Sixteen mutations in a minibinder against a globin domain-containing protein

The target is a globin domain-containing protein from Lophotrochozoa, and its sequence is: MHERAIGYGGMADDHLPDPAPPAPTDPRLPLNARQVFKLKKSWKGIKRNMASTGVEMFVRMFRGSDDTRALFDKFRTITSEDDLRMNETLENHGSKVLEVIDDIIANFENYDDVIHTLTVTGKMHKNFRGFTPSMFWRIEDPFIRAVMLTLGDRYSDNMDVIYRILIKFILGNLEKALVAELSANST
The binder is a 68-residue minibinder, and its starting sequence is: MKRKKLTEEQKKELLEEAKKVMEEAKKAGIDGFDYEEFKEYVENGDLAYQVAKFYIFFIDFLIDVIKK

Backbone model:
């Protein structure tokens, strides 16, 4: 029974003359080890600007879709975009979403931990009346736009590919978990 | 599971906050939140701290929306 390396030969110790191959990424993960490294490096810019990025994402989510706009208009009493951006509840909510994504990124190499987190997170949305599994996807474009704005010139085409893979993986697993939970709870 | 585990102080914090917000939600007419289910997730270590905080804040957000 090997206890350490997956796909690395398990017992490899010293590779000083040649660069060691990157530690194997779990093949179920949607990003390879090089992409994960770049993601974590880039994400530091988001972590330093978590509140402002969260506000931008949340404002875009509430403005930007036909379904969300209808609900947003009915329940919103804030009279201007400047007041919306300064709203403490929206700031806290946006930051909390990004903190969940931060946790996923921090543990991304451990597929079982990531899937467990996404599964529990997704299934707990069963308790929000009217929330359907497809609604998770409403955050996709707002997330990408907020990250793009925060990183500015450092948001390359390669980073766009990486972030779109990441958010689709997260939202897809949240949706899958909630669909499964709602089916099981049809008892 | 290799994720950072919830501390006992974090568990206590989360359960106190969840109980308050779920009781307030019920009074506001938002039912369906199950405190004992949430408690089980927290005590079993099934829930990252950030996920638990997000969940509590989202319930609180819904209460604010309904009260308006």
């Amino acid at each position: 029974m090997h206890e350490r390396a997956i796909g690395y030969g398990g017992m490899a110790d010293d590779h000083l003359p040649d660069p060691a191959p990157p530690a194997p990424t779990d093949p179920r993960l949607p990003l390879n080890a090089r992409q994960v490294f770049k993601l974590k490096k880039s994400w530091k810019g988001i972590k330093r600007n978590m509140a402002s990025t969260g506000v931008e994402m949340f404002v875009r989510m509430f403005r930007g879709s036909d379904d969300t706009r209808a609900l947003f208009d009915k329940f919103r009493t804030i009279t201007s975009e400047d007041d919306l951006r300064m709203n403490e509840t929206l700031e806290n909510h946006g930051s909390k979403v990004l903190e969940v994504i931060d946790d996923i990124i921090a543990n991304f190499e451990n597929y079982d931990d990531v899937i467990h987190t996404l599964t529990v997170t997704g299934k707990m949305h069963k308790n929000f009346r009217g929330f359907t599994p497809s609604m998770f996807w409403r955050i996709e474009d707002p997330f990408i736009r907020a990250v793009m704005l925060t990183l500015g010139d450092r948001y390359s085409d390669n980073m766009d590919v990486i972030y779109r893979i990441l958010i689709k993986f997260i939202l897809g697993n949240l949706e899958k978990a909630l669909v499964a939970e709602l089916s099981a709870n049809s008892t | 599971m290799k994720r950072k585990k919830l501390t006992e102080e974090q568990k206590k914090e989360l359960l106190e906050e969840a109980k308050k917000v779920m009781e307030e939600a019920k009074k506001a007419g938002i039912d369906g939140f199950d405190y004992e289910e949430f408690k089980e997730y927290v005590e079993n270590g099934d829930l990252a701290y950030q996920v638990a905080k997000f969940y509590i804040f989202f319930i609180d957000f819904l209460i604010d929306v309904i009260k308006k």

Every structure and every verdict below is a model's computed opinion of the interface, not a laboratory measurement.

The first design carried D31K, a mutation in a binder loop. By the model it was about as likely to bind as the starting design, which remained the current lead. D31 had formed a salt bridge with the target's R129. K31 could not, since lysine and arginine are both positively charged, and it made only slight contact with N127. Elsewhere, the binder's R3 lost its hydrogen bond to the target's T117. The flat result suggests that this charge pair counted for little in the prediction.

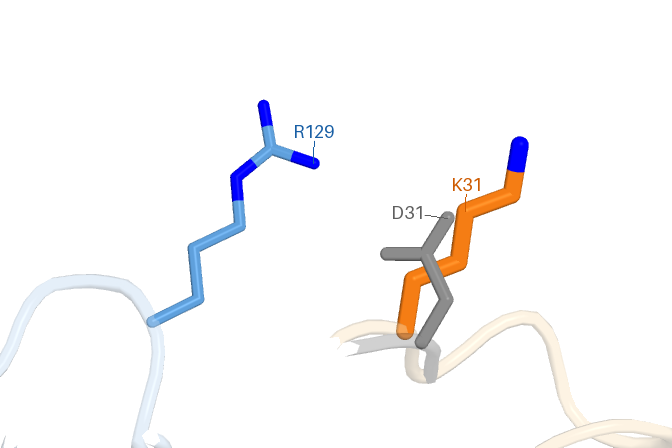
Close-up of D31K near the target's R129, with the old side chain in gray, the new one in orange and the target in blue. Only one of the repeated predictions is pictured each time, with dashes for its possible hydrogen bonds; some don't hold up in repeat predictions, and the text doesn't count them.

Next came V65I, near the end of the binder's helix 3. Predicted binding was essentially unchanged, and the current lead stayed in place. V65 had packed against the target's F75, and I65 did the same. Both side chains are nonpolar and differ by a single carbon, which probably explains why the model saw little difference.

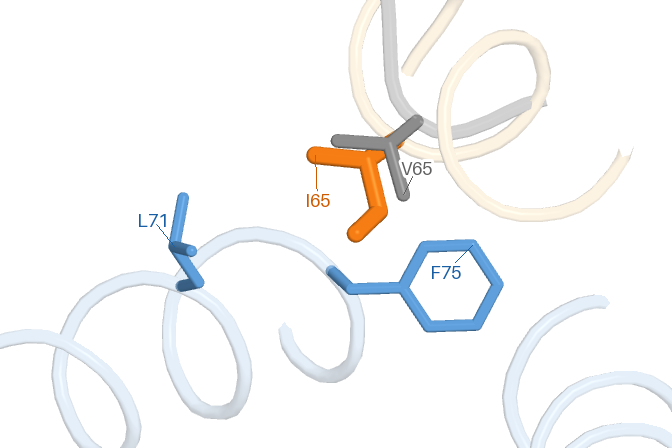
Close-up of V65I beside the target's L71 and F75.

R3W changed a loop residue close to the binder's start. The modelled interface neither improved nor deteriorated noticeably, so the starting design was kept. This was a surprise given the contacts. R3 had formed a salt bridge with the target's D103, a hydrogen bond to T117 and packing against D113 and T117, while its backbone hydrogen-bonded to D113. W3 kept only packing against D113. Losing so much for no visible penalty suggests that this edge of the interface had little weight in the prediction.

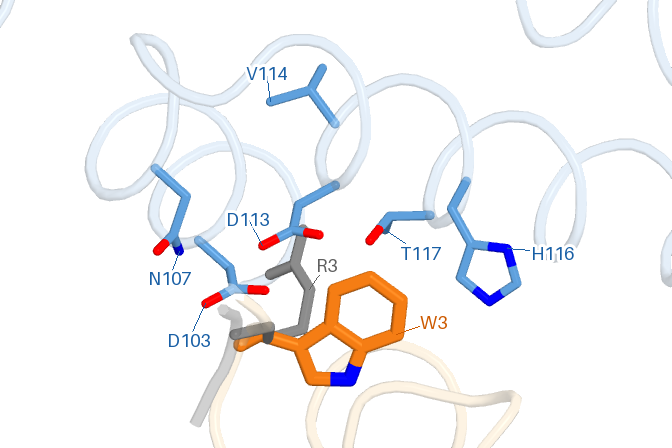
Close-up of R3W and the target residues around it, including D103, D113 and T117.

The neighboring loop residue was changed in K2T. In silico this design performed on a par with the current lead and did not replace it. K2 had only brushed the target's D113, and T2 touched N110 just as lightly. The binder's F54, some distance along the chain, no longer packed against H93. A side chain with so little contact had little to lose, which is the likely reason for the tie.

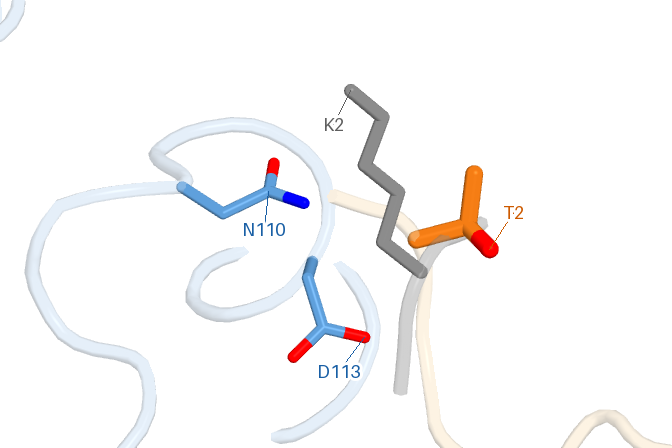
Close-up of K2T near the target's N110 and D113.

At the same position, K2E reversed the charge instead of removing it. The model again found no real difference, and the current lead was unchanged. The slight contact with D113 gave way to an equally slight one with the target's N107. A negative charge in an acidic neighborhood might be expected to hurt, but the side chain probably sat too far out for its charge to matter much.

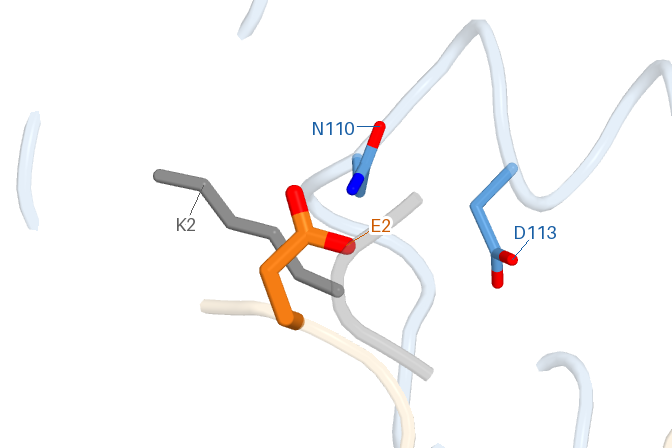
Close-up of K2E near the target's N110 and D113.

E37Y, in the binder's helix 2, replaced an acidic side chain with a large aromatic one. It was predicted to bind about as well as the current lead, which was retained. E37 had formed a salt bridge with the target's K126 but also lay near E181, which carries the same charge. Y37 gave up both the attraction and the repulsion, touching K123, K126 and E181 only lightly. That trade may be why the result was level. Other contacts shifted too: the binder's V51 exchanged V100 for T117, and F33 and Y55 both lost their packing against F128.

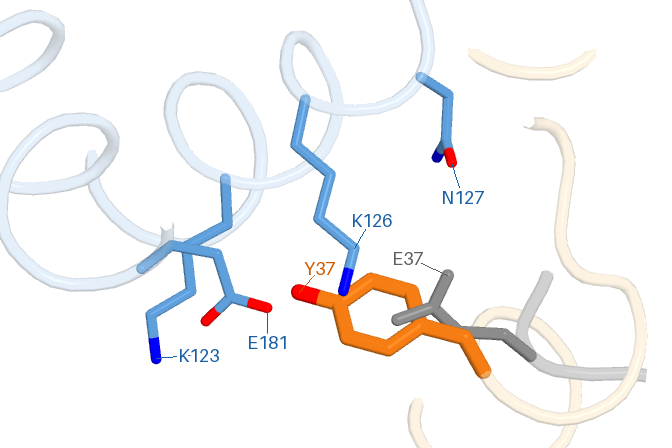
Close-up of E37Y among the target's K123, K126, N127 and E181.

With L47M, a loop leucine became methionine. Once more the prediction hardly moved, and the lead did not change hands. L47 had packed against the target's V120 and M124; M47 held on to M124 alone, and the binder's F38 lost its own packing against M124. Methionine is also nonpolar and of similar size, so the swap probably preserved enough of the greasy character of this spot.

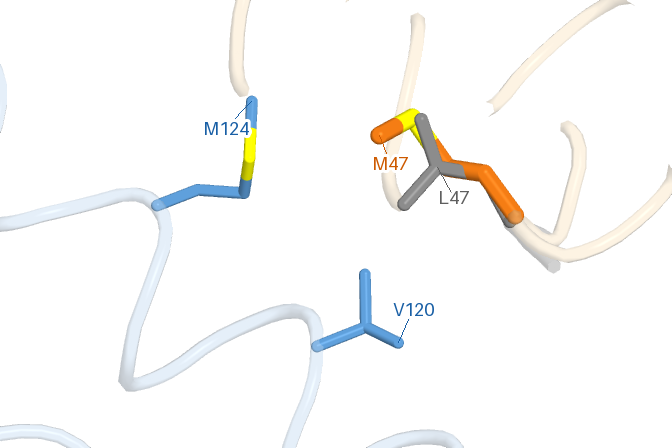
Close-up of L47M against the target's V120 and M124.

F33L altered a loop residue just ahead of helix 2. It outperformed the current lead in silico by a large margin and took its place. The contacts do not explain a gain of that size. Both F33 and L33 packed against the target's N127 and F128, and the binder's Y55 even lost a hydrogen bond to N127. One possible reading is that the smaller leucine, still nonpolar, was easier to accommodate here.

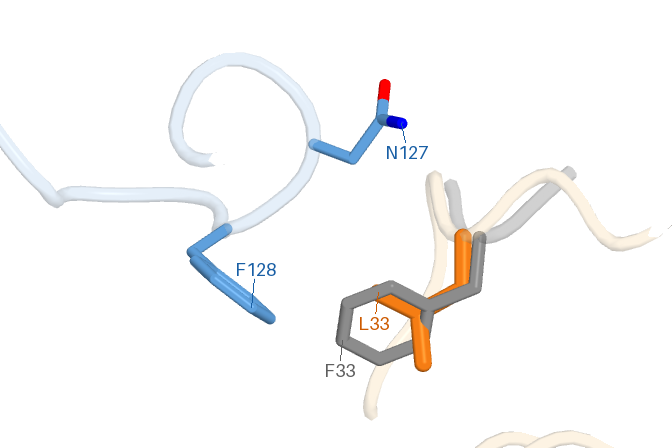
Close-up of F33L beside the target's N127 and F128.

From here on, designs were built on the lead containing L33. Y41I replaced a helix 2 tyrosine with a branched aliphatic residue, and predicted binding became far weaker; the L33 design stayed in front. Y41 had packed against the target's V120 and M124, whereas I41 reached only V120. Isoleucine is nonpolar but smaller, and it lacks the aromatic ring, so the lost cover over M124 is a plausible cause.

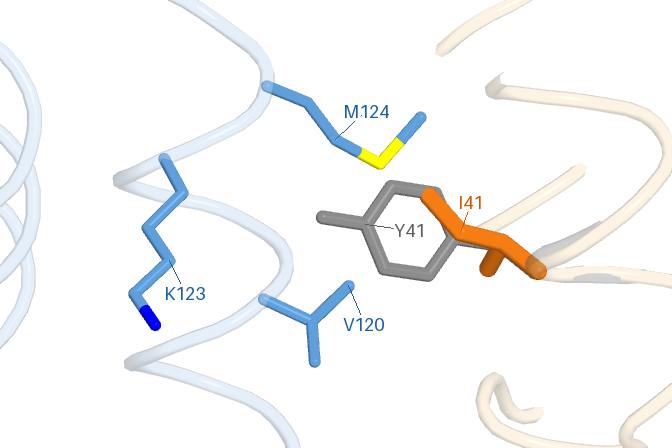
Close-up of Y41I near the target's V120, K123 and M124.

L33E put a charged residue at the position that had just been changed from phenylalanine. The modelled interface deteriorated, and the current lead kept L33. The packing against the target's N127 and F128 shrank to a light touch on N127. The binder's E37 lost a hydrogen bond to N127, Y41 lost its packing against M124, and F61 lost its packing against the target's F58. A new salt bridge between the binder's D64 and the target's K74 did not make up for this. A charged side chain is a poor partner for an aromatic ring such as F128, which probably contributed.

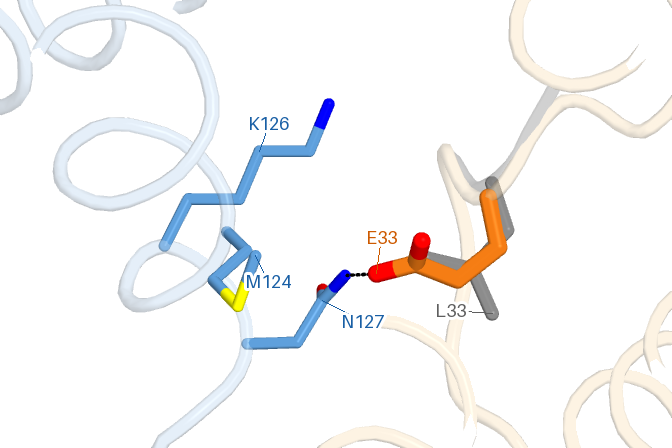
Close-up of L33E near the target's M124, K126 and N127, with the old binder laid onto the new pose.

L33A tried the opposite kind of change at that position, staying nonpolar but cutting the side chain down. This design was far less likely to bind, by the model, and L33 was kept. A33 had no lasting contact with the target, so the packing against N127 and F128 was gone. Farther away, the binder's V51 lost T121, F61 lost the target's F58 and V65 lost L71, while R3 gained packing against H116. Alanine is probably just too small to fill the space that leucine occupied.

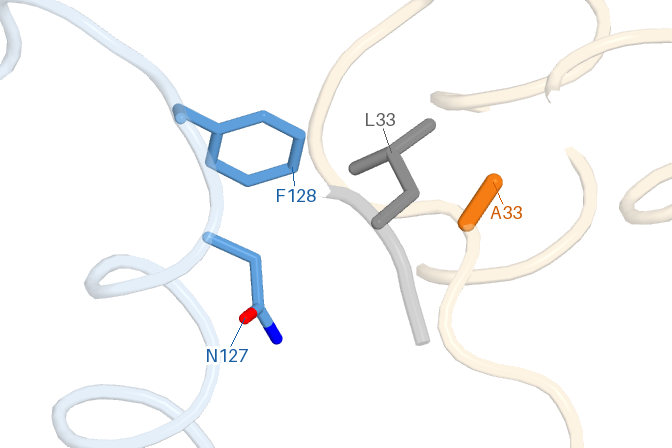
Close-up of L33A near the target's N127 and F128.

V65I was then tested again, this time on the lead with L33. As before, it made no meaningful difference to the prediction, and V65 was retained. Valine and isoleucine alike packed against the target's L71 and F75, although the binder's F61 lost its contact with the target's F58. The two nonpolar side chains seem interchangeable here in either background.

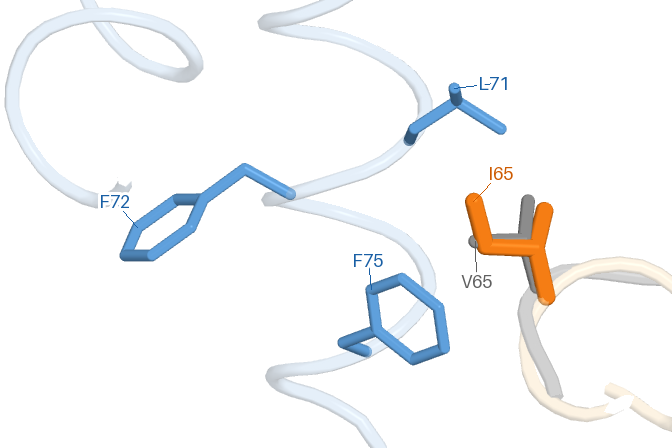
Close-up of V65I beside the target's L71, F72 and F75.

F57L removed an aromatic ring from the middle of helix 3. It underperformed the current lead in silico, so F57 remained. The phenylalanine had packed against the target's H93 and K96, and the leucine kept only K96. The smaller, non-aromatic side chain likely covered less of the target, with H93 left without that partner.

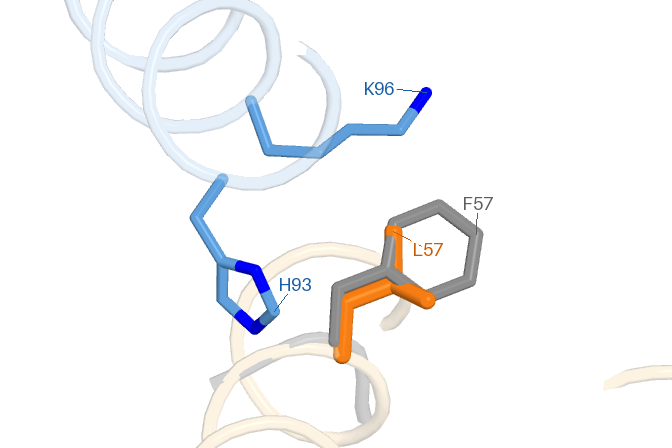
Close-up of F57L over the target's H93 and K96.

Y55L, also in helix 3, led to a steep drop in predicted binding, and the current lead stood. Y55 had packed against the target's M124 and F128, and its side chain had hydrogen-bonded to the backbone of M124. L55 kept the packing against M124 only. The whole binder also shifted its modelled position, and three other binder contacts disappeared: D31 with R129, L33 with F128 and E37 with N127. Leucine has neither a ring nor a hydroxyl, so either loss could lie behind the result, and the shift makes them hard to separate.

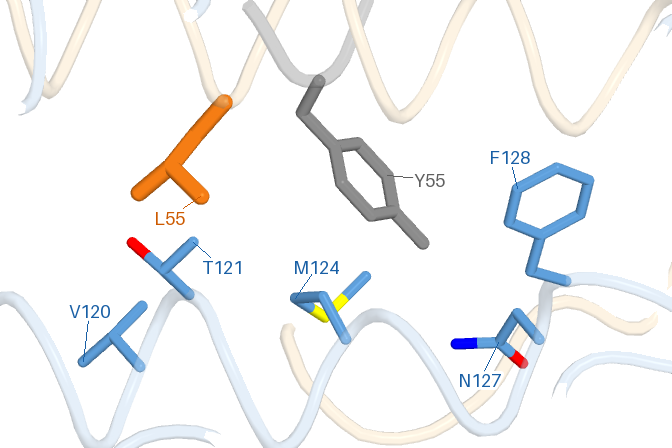
Close-up of Y55L near the target's V120, T121, M124, N127 and F128.

E43L changed a helix 2 residue that had no lasting contact with the target. Predicted binding held level, and the lead was unchanged. L43 made no lasting contact either; the only loss was the packing of the binder's F61 against the target's F58. A side chain that does not meet the target has little direct influence on the interface, which fits the outcome.

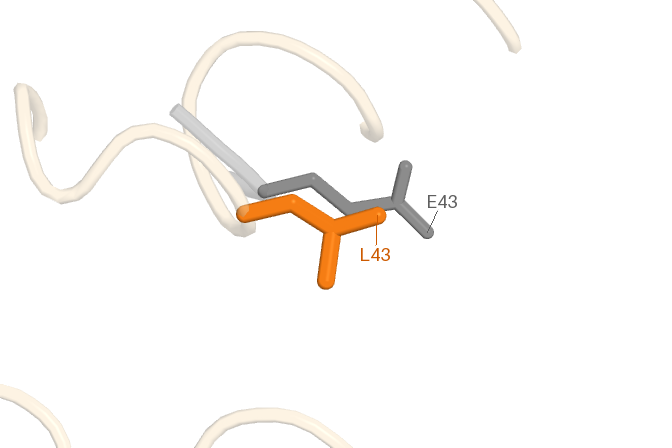
Close-up of E43L, where no target residue is close enough to be drawn.

F54Y added a hydroxyl group to a helix 3 phenylalanine. The modelled interface improved, and this design became the new lead. F54 had packed against the target's K96, V97 and V100. Y54 kept all three, added packing against H93 and H125, and formed a hydrogen bond to H125. The binder's F61 lost the target's F58. The likely benefit is that tyrosine kept the aromatic ring while offering a polar group to a polar neighbor.

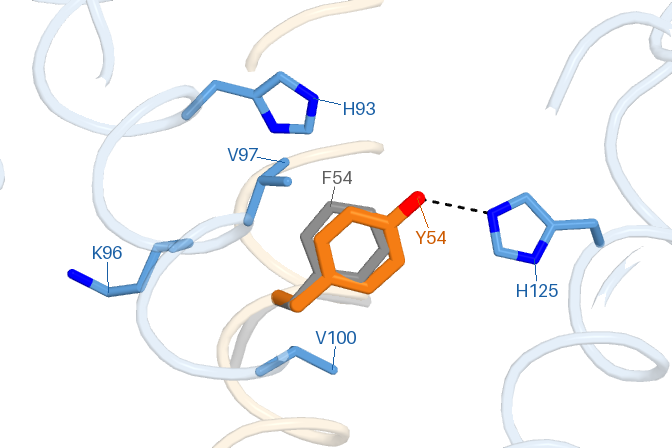
Close-up of F54Y among the target's H93, K96, V97, V100 and H125.

That design, carrying F33L and F54Y together, was the best overall, and the model ranked it far ahead of the starting design: MKRKKLTEEQKKELLEEAKKVMEEAKKAGIDGLDYEEFKEYVENGDLAYQVAKYYIFFIDFLIDVIKK

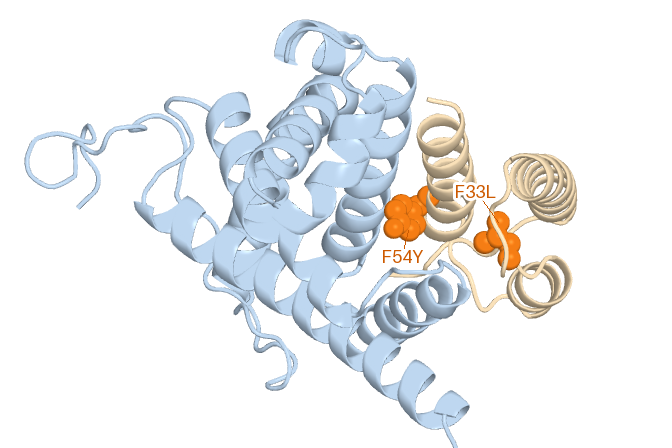
The whole final complex, with the target in pale blue, the binder in pale orange and the side chains that differ from the start as orange spheres.

What the predictions favor is a binder that covers this target's helical surface with well-sized nonpolar and aromatic side chains, mostly from helix 3 and with help from helix 2 and the loop before it. Position 33 was the most informative. Facing N127 and F128, it favored leucine over phenylalanine, a charged glutamate and a small alanine, so a mid-sized nonpolar side chain looks best there. Positions 41 and 55, which both meet M124, favored tyrosine over the one aliphatic replacement tried at each. Position 57 favored phenylalanine over leucine against H93 and K96. At position 54, tyrosine was preferred to phenylalanine, probably because H125 can take part in a hydrogen bond, though this was tested only with L33 already present.

Other positions were forgiving. Valine and isoleucine served equally at 65, as did leucine and methionine at 47, and the changes tried at 2, 3, 31, 37 and 43 made little difference. Some of those removed salt bridges, so charge pairs at the edge seem a weaker lever here than the packing at the center. The things to avoid, by these predictions, are a charge or a very small side chain at 33 and the loss of the aromatic rings at 41, 55 and 57. The binder's F58, F61 and L62 also pack against the target in the final model, but they were never varied, so their importance remains open.